Editing a minibinder against a Sphingomonas beta/gamma crystallin

The target is a beta/gamma crystallin from Sphingomonas: MLRASVTMAMVGLLAAAPAAAKRKTPDAELAELLKGRTAEPAVRCITPTTNDSQRIISGKAIVYGNGRRIWVNVPIGRLDTMRWDDVLVTERFGGQLCRNDQIRVVDRFSRVPRPILRLGEFVPYVKGPARR

The starting design is a 67-residue minibinder: REYFMQSMGKTYIATVEGEEVTLRVKNGSVTFRLDADTEEVVEQLDLSPEEKEAAIAFIRFLQEQFQ

A model of the two together, with the target as the first chain:
């Protein structure tokens, strides 16, 4: 019952502070993703399937794939309107995504129209072999 | 007509023929008419709540394009 409060000052500041689990900045998120990868020449088209992953880096890029090779696409247009949790819709003839295809950006909850974006080129990034 | 929908790390493929849509996800598919109840359609797929939200938004987009 004596001096319990003295201990609280030392422990409460250090032990109780959780590591902040927050979303990285778009630049940091992209840098982390590209770590250990080497860029390859851009390609005009890719062929995604329902088994392929995709993610949006808000205001910066769309990343396709999740294996040794990924493709990074920086769309053309009002890129700042694209958020990580948006729904991207592309209409096409055939099964490919290609440079200059229109991207419709759809908010999951609102019906407010967003500006149309266009796909840029797809830059592959390939993980190097394991080192040492 | 073919649409790629991409959200939350997933790719979905919708094929539209006339007033009929087939939506394919990783682990299944559903075929429905454009005038169908969107929530009933989405409940036929094995999706998480967040995936259902994205699918609903996508199906609404398709309905608006073809109405």

The site centres on the target strand from Val87 to Arg92. The binder's first strand lies alongside it, joined by backbone hydrogen bonds. Its second strand sits by the target loop around Thr50, and its second helix faces target Val89, Arg104, Arg108 and Arg111. All structures and changes in binding here are computed, not measured.

How does the K26H variant bind compared with the starting design?

Result: It is predicted to bind about as well. Binder Lys26 sits in a loop that only grazes target Thr50 and Asn51, and histidine does the same. A few contacts shift elsewhere, and the edit is not kept.

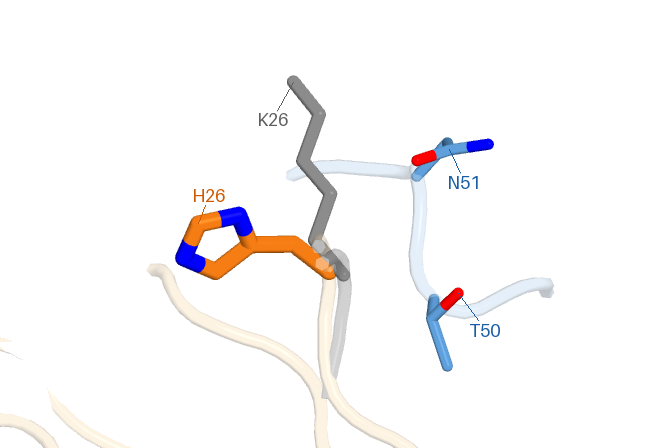
K26H beside target Thr50 and Asn51, with the old side chain in gray, the new one in orange and target residues in blue. Dashes in these pictures mark polar contacts in a single prediction; the text follows the consensus of the predictions, so the two can differ.

Does R1K make the binder bind better?

Result: No, predicted binding stays about the same. At the start of the binder's first strand, Arg1 hardly reaches target Glu91, whereas lysine rests against it and forms a salt bridge. Competition from water may limit that bridge's value. The starting design stays.

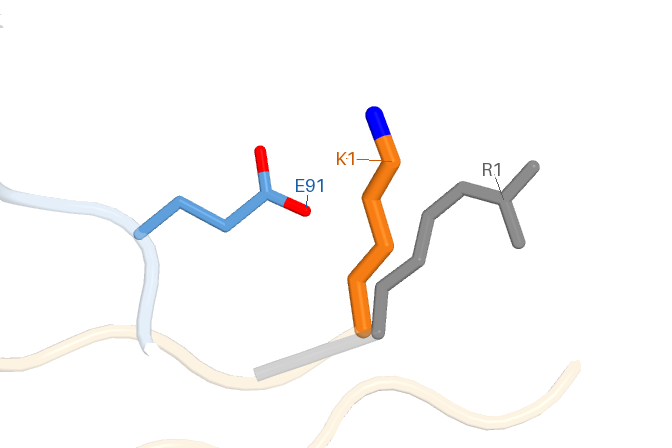
R1K beside target Glu91.

If we introduce Q6D+S7A+M8R, should we expect an improvement?

Result: No, expect a large decline. Binder Gln6 and Ser7, in the first strand, hydrogen-bond to the backbone of target Leu88 and Asp86, while binder Met8, in the following loop, lies against target Trp84 and Asp85. The variant cannot be placed reliably on the target, and no single edit can be blamed.

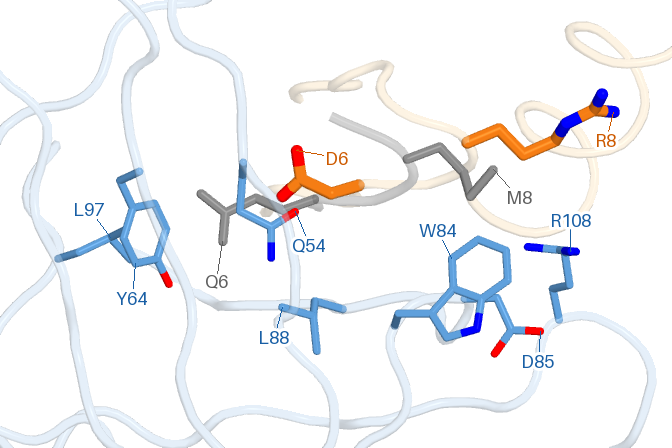
Q6D and M8R with target Gln54, Trp84, Asp85 and Leu88.

Does F4R strengthen or weaken the complex?

Result: It greatly weakens the modelled complex. From the first strand, binder Phe4 nestles among target Pro48, Arg92 and Leu97. Arginine yields no convincing binding arrangement, plausibly because it removes a nonpolar ring and brings a positive charge near target Arg92.

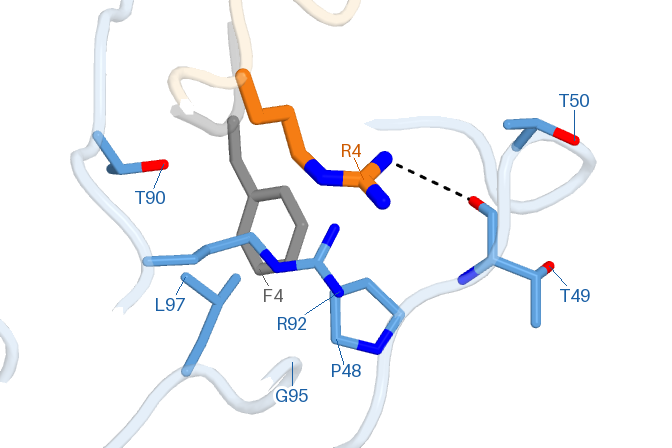
F4R with target Pro48, Thr90, Arg92 and Leu97.

How does Y3R compare with the best design so far?

Result: It is predicted to bind far more weakly. Binder Tyr3, also in the first strand, covers target Val89 and Glu91. Arginine might seem a natural partner for that glutamate, but no dependable complex emerges, suggesting that charge cannot replace the ring's packing.

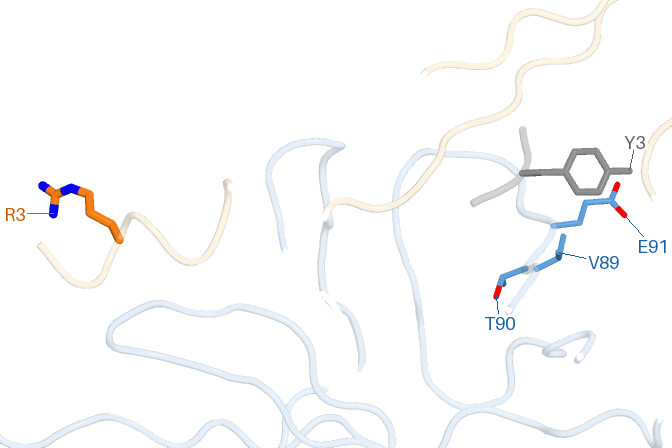
Y3R laid onto the earlier design's pose, with target Val89, Thr90 and Glu91.

Does E2R+Q6G+R60W improve binding?

Result: No, predicted binding is much worse. Binder Glu2 and Gln6 pair with the backbone of target Arg92 and Leu88, while binder Arg60, in the second helix, sits near the like charge of target Arg111. The variant's placement is uncertain. Glycine may loosen the strand, and binder Arg2 may repel target Arg92, but neither effect is isolated.

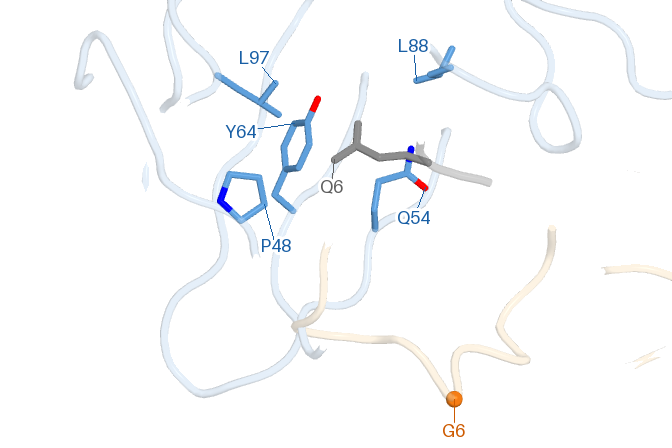
Q6G laid onto the earlier design's pose, with target Gln54, Tyr64 and Leu88.

Should we expect F4R+Q6R+F61E to improve the binder?

Result: No, expect a steep decline. Besides changing two first-strand residues, this puts a charge where binder Phe61, in the second helix, leans on target Val89 and Arg104. No trustworthy pose results. F4R causes a large decline alone, so we learn little about the other two edits.

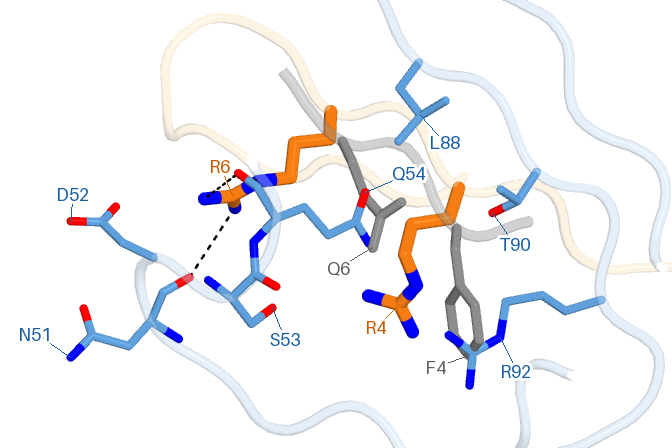
F4R and Q6R with target Gln54, Leu88, Thr90 and Arg92.

Does F4P make the complex stronger or weaker?

Result: Much weaker, by prediction. Binder Phe4 supplies both ring packing and a backbone hydrogen bond with target Thr90. Proline has no aromatic ring or backbone NH and fits strands poorly, which may explain why the variant finds no clear position.

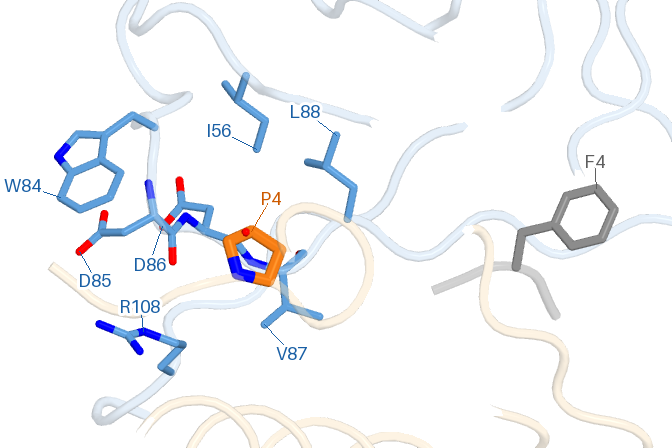
F4P laid onto the earlier design's pose, with target Trp84, Asp86, Val87 and Leu88.

How does the Y3I variant bind compared with the best design so far?

Result: It is predicted to bind more weakly. Isoleucine keeps tyrosine's contact with target Glu91 but loses target Val89, as does binder Phe58 in the second helix. Being nonpolar and suited to strands apparently does not make up for a shorter reach.

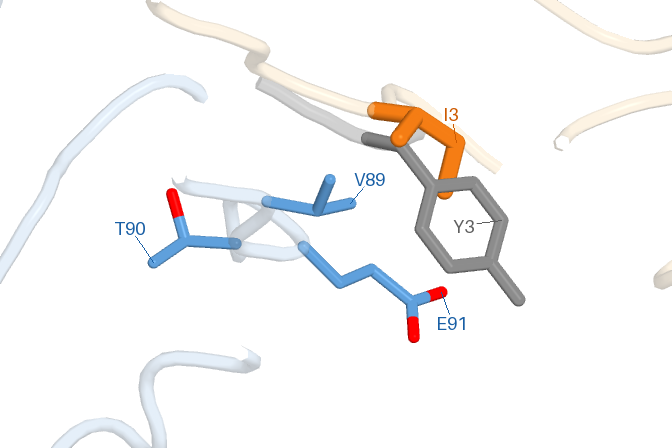
Y3I with target Val89, Thr90 and Glu91.

Does Y3Q help the binder hold the target?

Result: No, predicted binding falls sharply. A flexible, polar glutamine replaces the ring over target Val89 and Glu91, and the complex can no longer be modelled with confidence. Loss of that broad surface is again a likely cause.

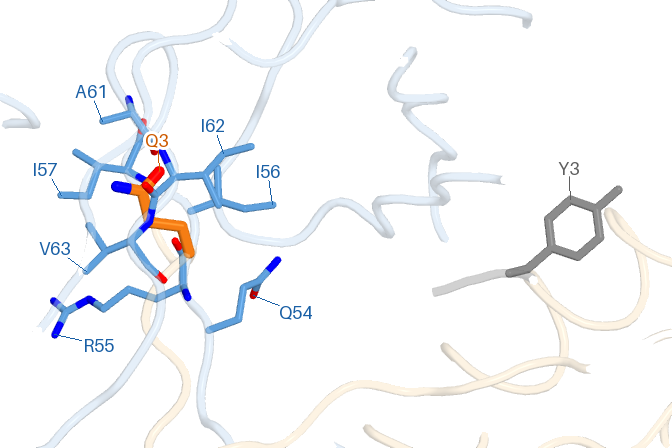
Y3Q laid onto the earlier design's pose, with target Gln54, Ile56 and Ile62.

If we introduce I13R, should the binder improve?

Result: No, expect a decline. Binder Ile13, in the second strand, touches target Thr50. Arginine keeps that contact but approaches target Arg92, where repulsion is likely, and binder Thr11 loses its hydrogen bond to the backbone of target Asp52. The starting design is still the best so far.

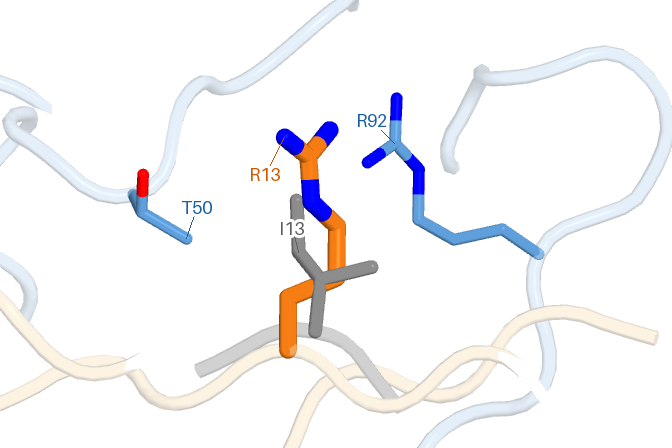
I13R with target Thr50 and Arg92.

Does Q6I strengthen or weaken the complex?

Result: It strengthens the modelled complex. Binder Ile6 preserves glutamine's contact with target Gln54 and its backbone bond with target Leu88, and adds packing against target Tyr64. A branched, nonpolar side chain probably suits both the strand and this partly hydrophobic patch. Q6I is carried forward.

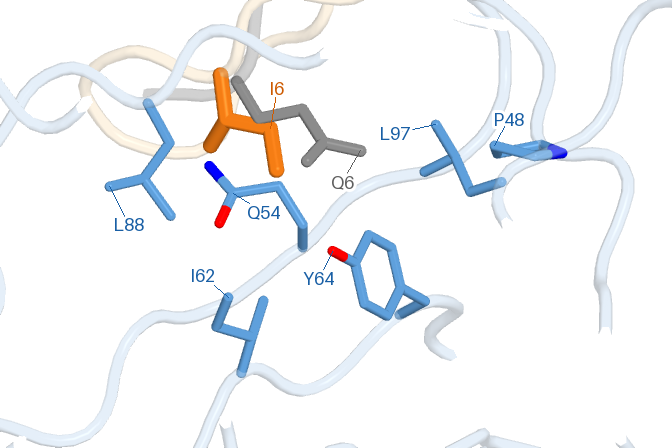
Q6I with target Gln54, Ile62, Tyr64 and Leu88.

How does adding T11S change binding?

Result: The variant is predicted to bind more tightly. In the second strand, binder Thr11 rests against target Thr50, whereas serine hydrogen-bonds to target Gln54. Binder Phe4 also gains contact with that glutamine. Dropping a methyl group may let the hydroxyl orient more favorably. T11S is kept alongside Q6I.

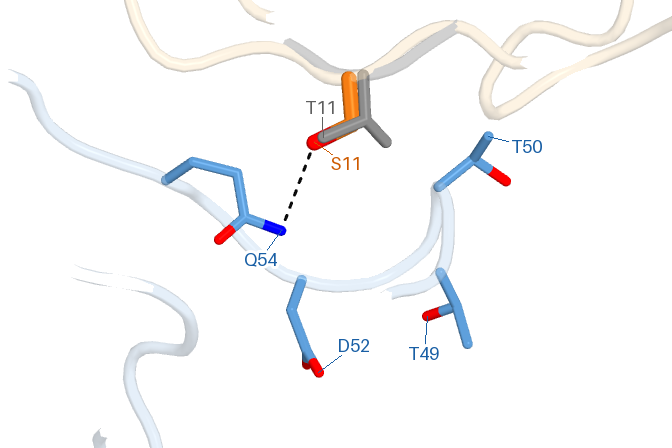
T11S with target Thr49, Thr50, Asp52 and Gln54.

Does K26A make this design bind better?

Result: Yes, predicted binding goes up. Alanine, like lysine, only skims target Thr50 and Asn51, so local contacts do not explain the gain. Among changes elsewhere, binder Gly9 gains a backbone hydrogen bond to target Ser53, and binder Ile6 trades target Tyr64 for Leu88. K26A is carried forward too.

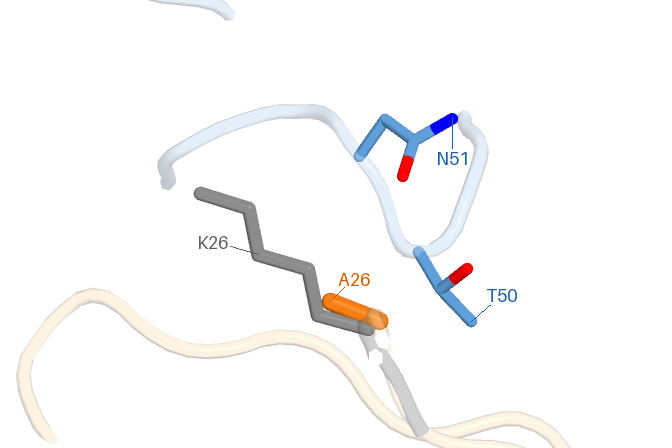
K26A with target Thr50 and Asn51.

If we introduce F4T, should we expect an improvement?

Result: No, expect a large decline. In the best design so far, binder Phe4 contacts target Pro48, Gln54, Tyr64, Arg92 and Leu97. Threonine reaches only Arg92 among these, though the backbone bond with target Thr90 survives. Strand pairing therefore seems insufficient without a side chain that fills the pocket.

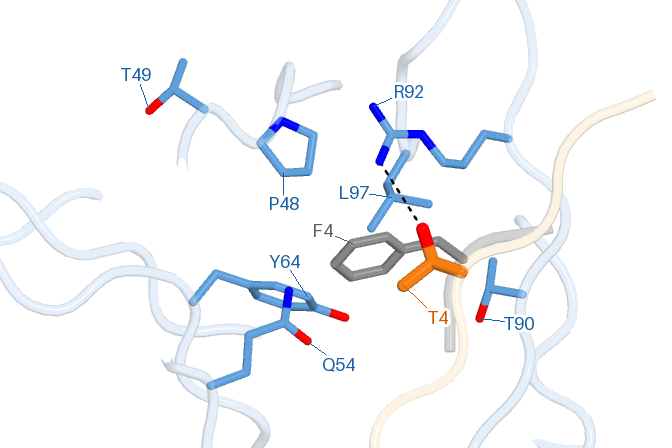
F4T with target Pro48, Gln54, Tyr64, Arg92 and Leu97.

Does A26I+F61M+E64M strengthen or weaken the complex?

Result: It is predicted to weaken it. Binder position 26 remains at the fringe, and Met61 keeps phenylalanine's contacts with target Val89, Arg104 and Val106. Further along that helix, binder Glu64 forms a salt bridge with target Arg111, whereas methionine makes no lasting contact. The lost bridge is a plausible cause, though it is not tested alone.

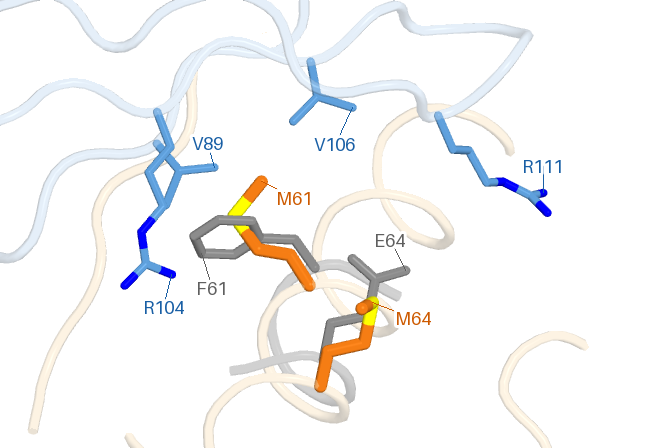
F61M and E64M with target Val89, Arg104, Val106 and Arg111.

How does the Y3K variant compare with the best design so far?

Result: Its predicted binding is weaker. Tyrosine's packing against target Val89 and Glu91 disappears, and the binder shifts. Its Lys3 takes over from Glu2 in pairing with the backbone of target Arg92, bringing two positive charges close, and its Phe4 loses target Pro48. The tyrosine may thus help keep the strands aligned.

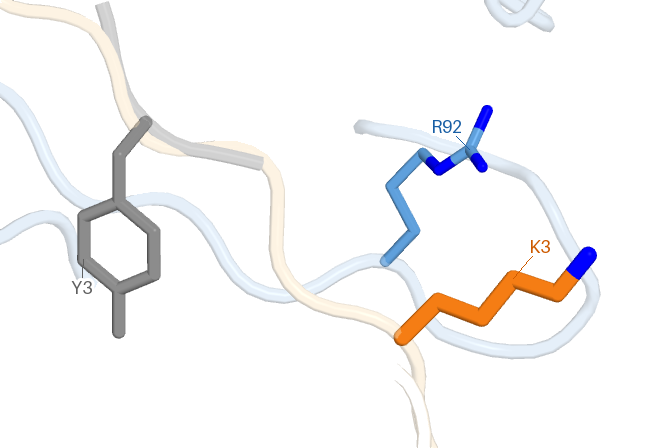
Y3K with target Arg92, the old binder laid onto the new pose.

Does A54G improve binding?

Result: No, predicted binding is about unchanged. Binder Ala54, in the second helix, merely brushes target Val87, and glycine brushes target Val87 and Arg108. The methyl group seems to contribute little, and the edit is not kept.

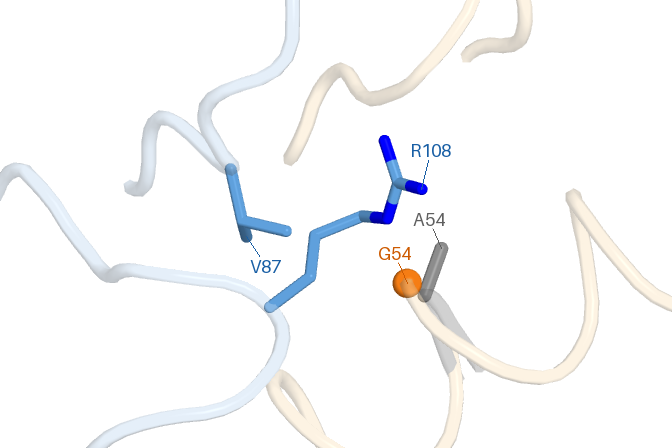
A54G with target Val87 and Arg108.

If we introduce M5A+A26K+T38P, should the binder improve?

Result: Yes, improvement is expected. In the first strand, binder Met5 lies against target Val87 and Val89, which alanine scarcely reaches. The restored binder Lys26 stays peripheral, and position 38, in the first helix, has no stable target contact before or after. Binder Ser7 and Ser11 gain hydrogen bonds to the backbone of target Asp86 and Thr49, respectively, while Ser11 gives up target Thr50 and Asp52. The binder may settle differently, but no single edit can take the credit. All three are kept.

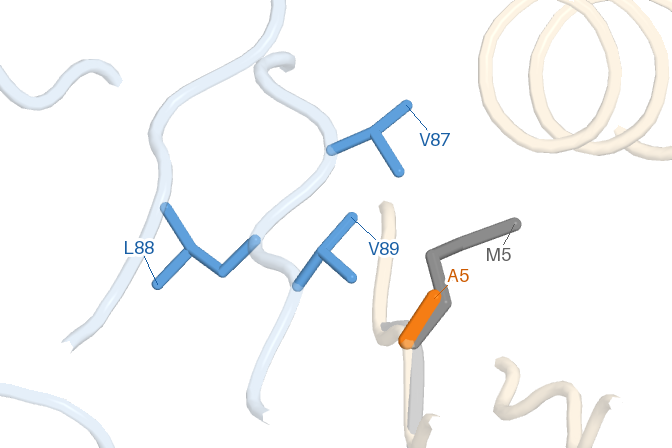
M5A with target Val87, Leu88 and Val89.

The best design overall carries M5A+Q6I+T11S+T38P, with lysine back at position 26, and is predicted to bind far better than the start, in a confidently modelled complex.

Its sequence is: REYFAISMGKSYIATVEGEEVTLRVKNGSVTFRLDADPEEVVEQLDLSPEEKEAAIAFIRFLQEQFQ

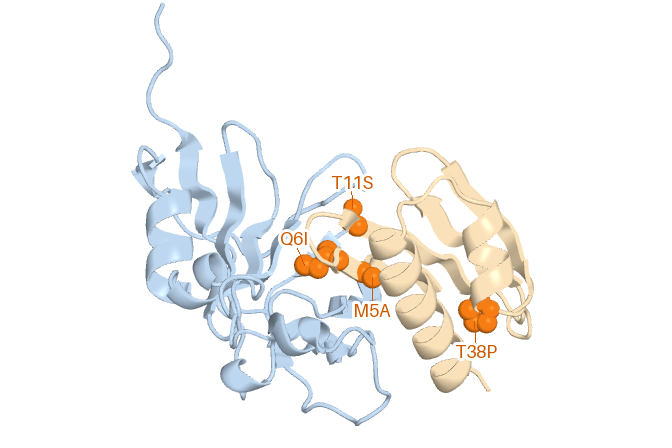
The whole final complex, with the target in pale blue, the binder in pale orange and side chains that differ from the start as orange spheres.

For this target, the predictions favor a binder strand that pairs with the backbone of target Leu88, Thr90 and Arg92 and carries two aromatic side chains. Binder Tyr3 covers target Val89 and Glu91, and binder Phe4 fills the space among target Pro48, Tyr64, Arg92 and Leu97. They also favor branched, nonpolar isoleucine at binder position 6 and a small hydrogen-bonding serine at 11, both beside target Gln54.

In the favored design, the second helix adds Phe58 and Phe61 against target Val89, and the acidic binder residues Glu53 and Glu64 opposite target Arg108 and Arg111, though none of these is tested alone. Binder positions 1, 26 and 54 tolerate the single edits tried. The predictions argue against replacing either first-strand ring with a smaller, polar or charged side chain, putting proline at binder position 4, or bringing positive charge close to target Arg92.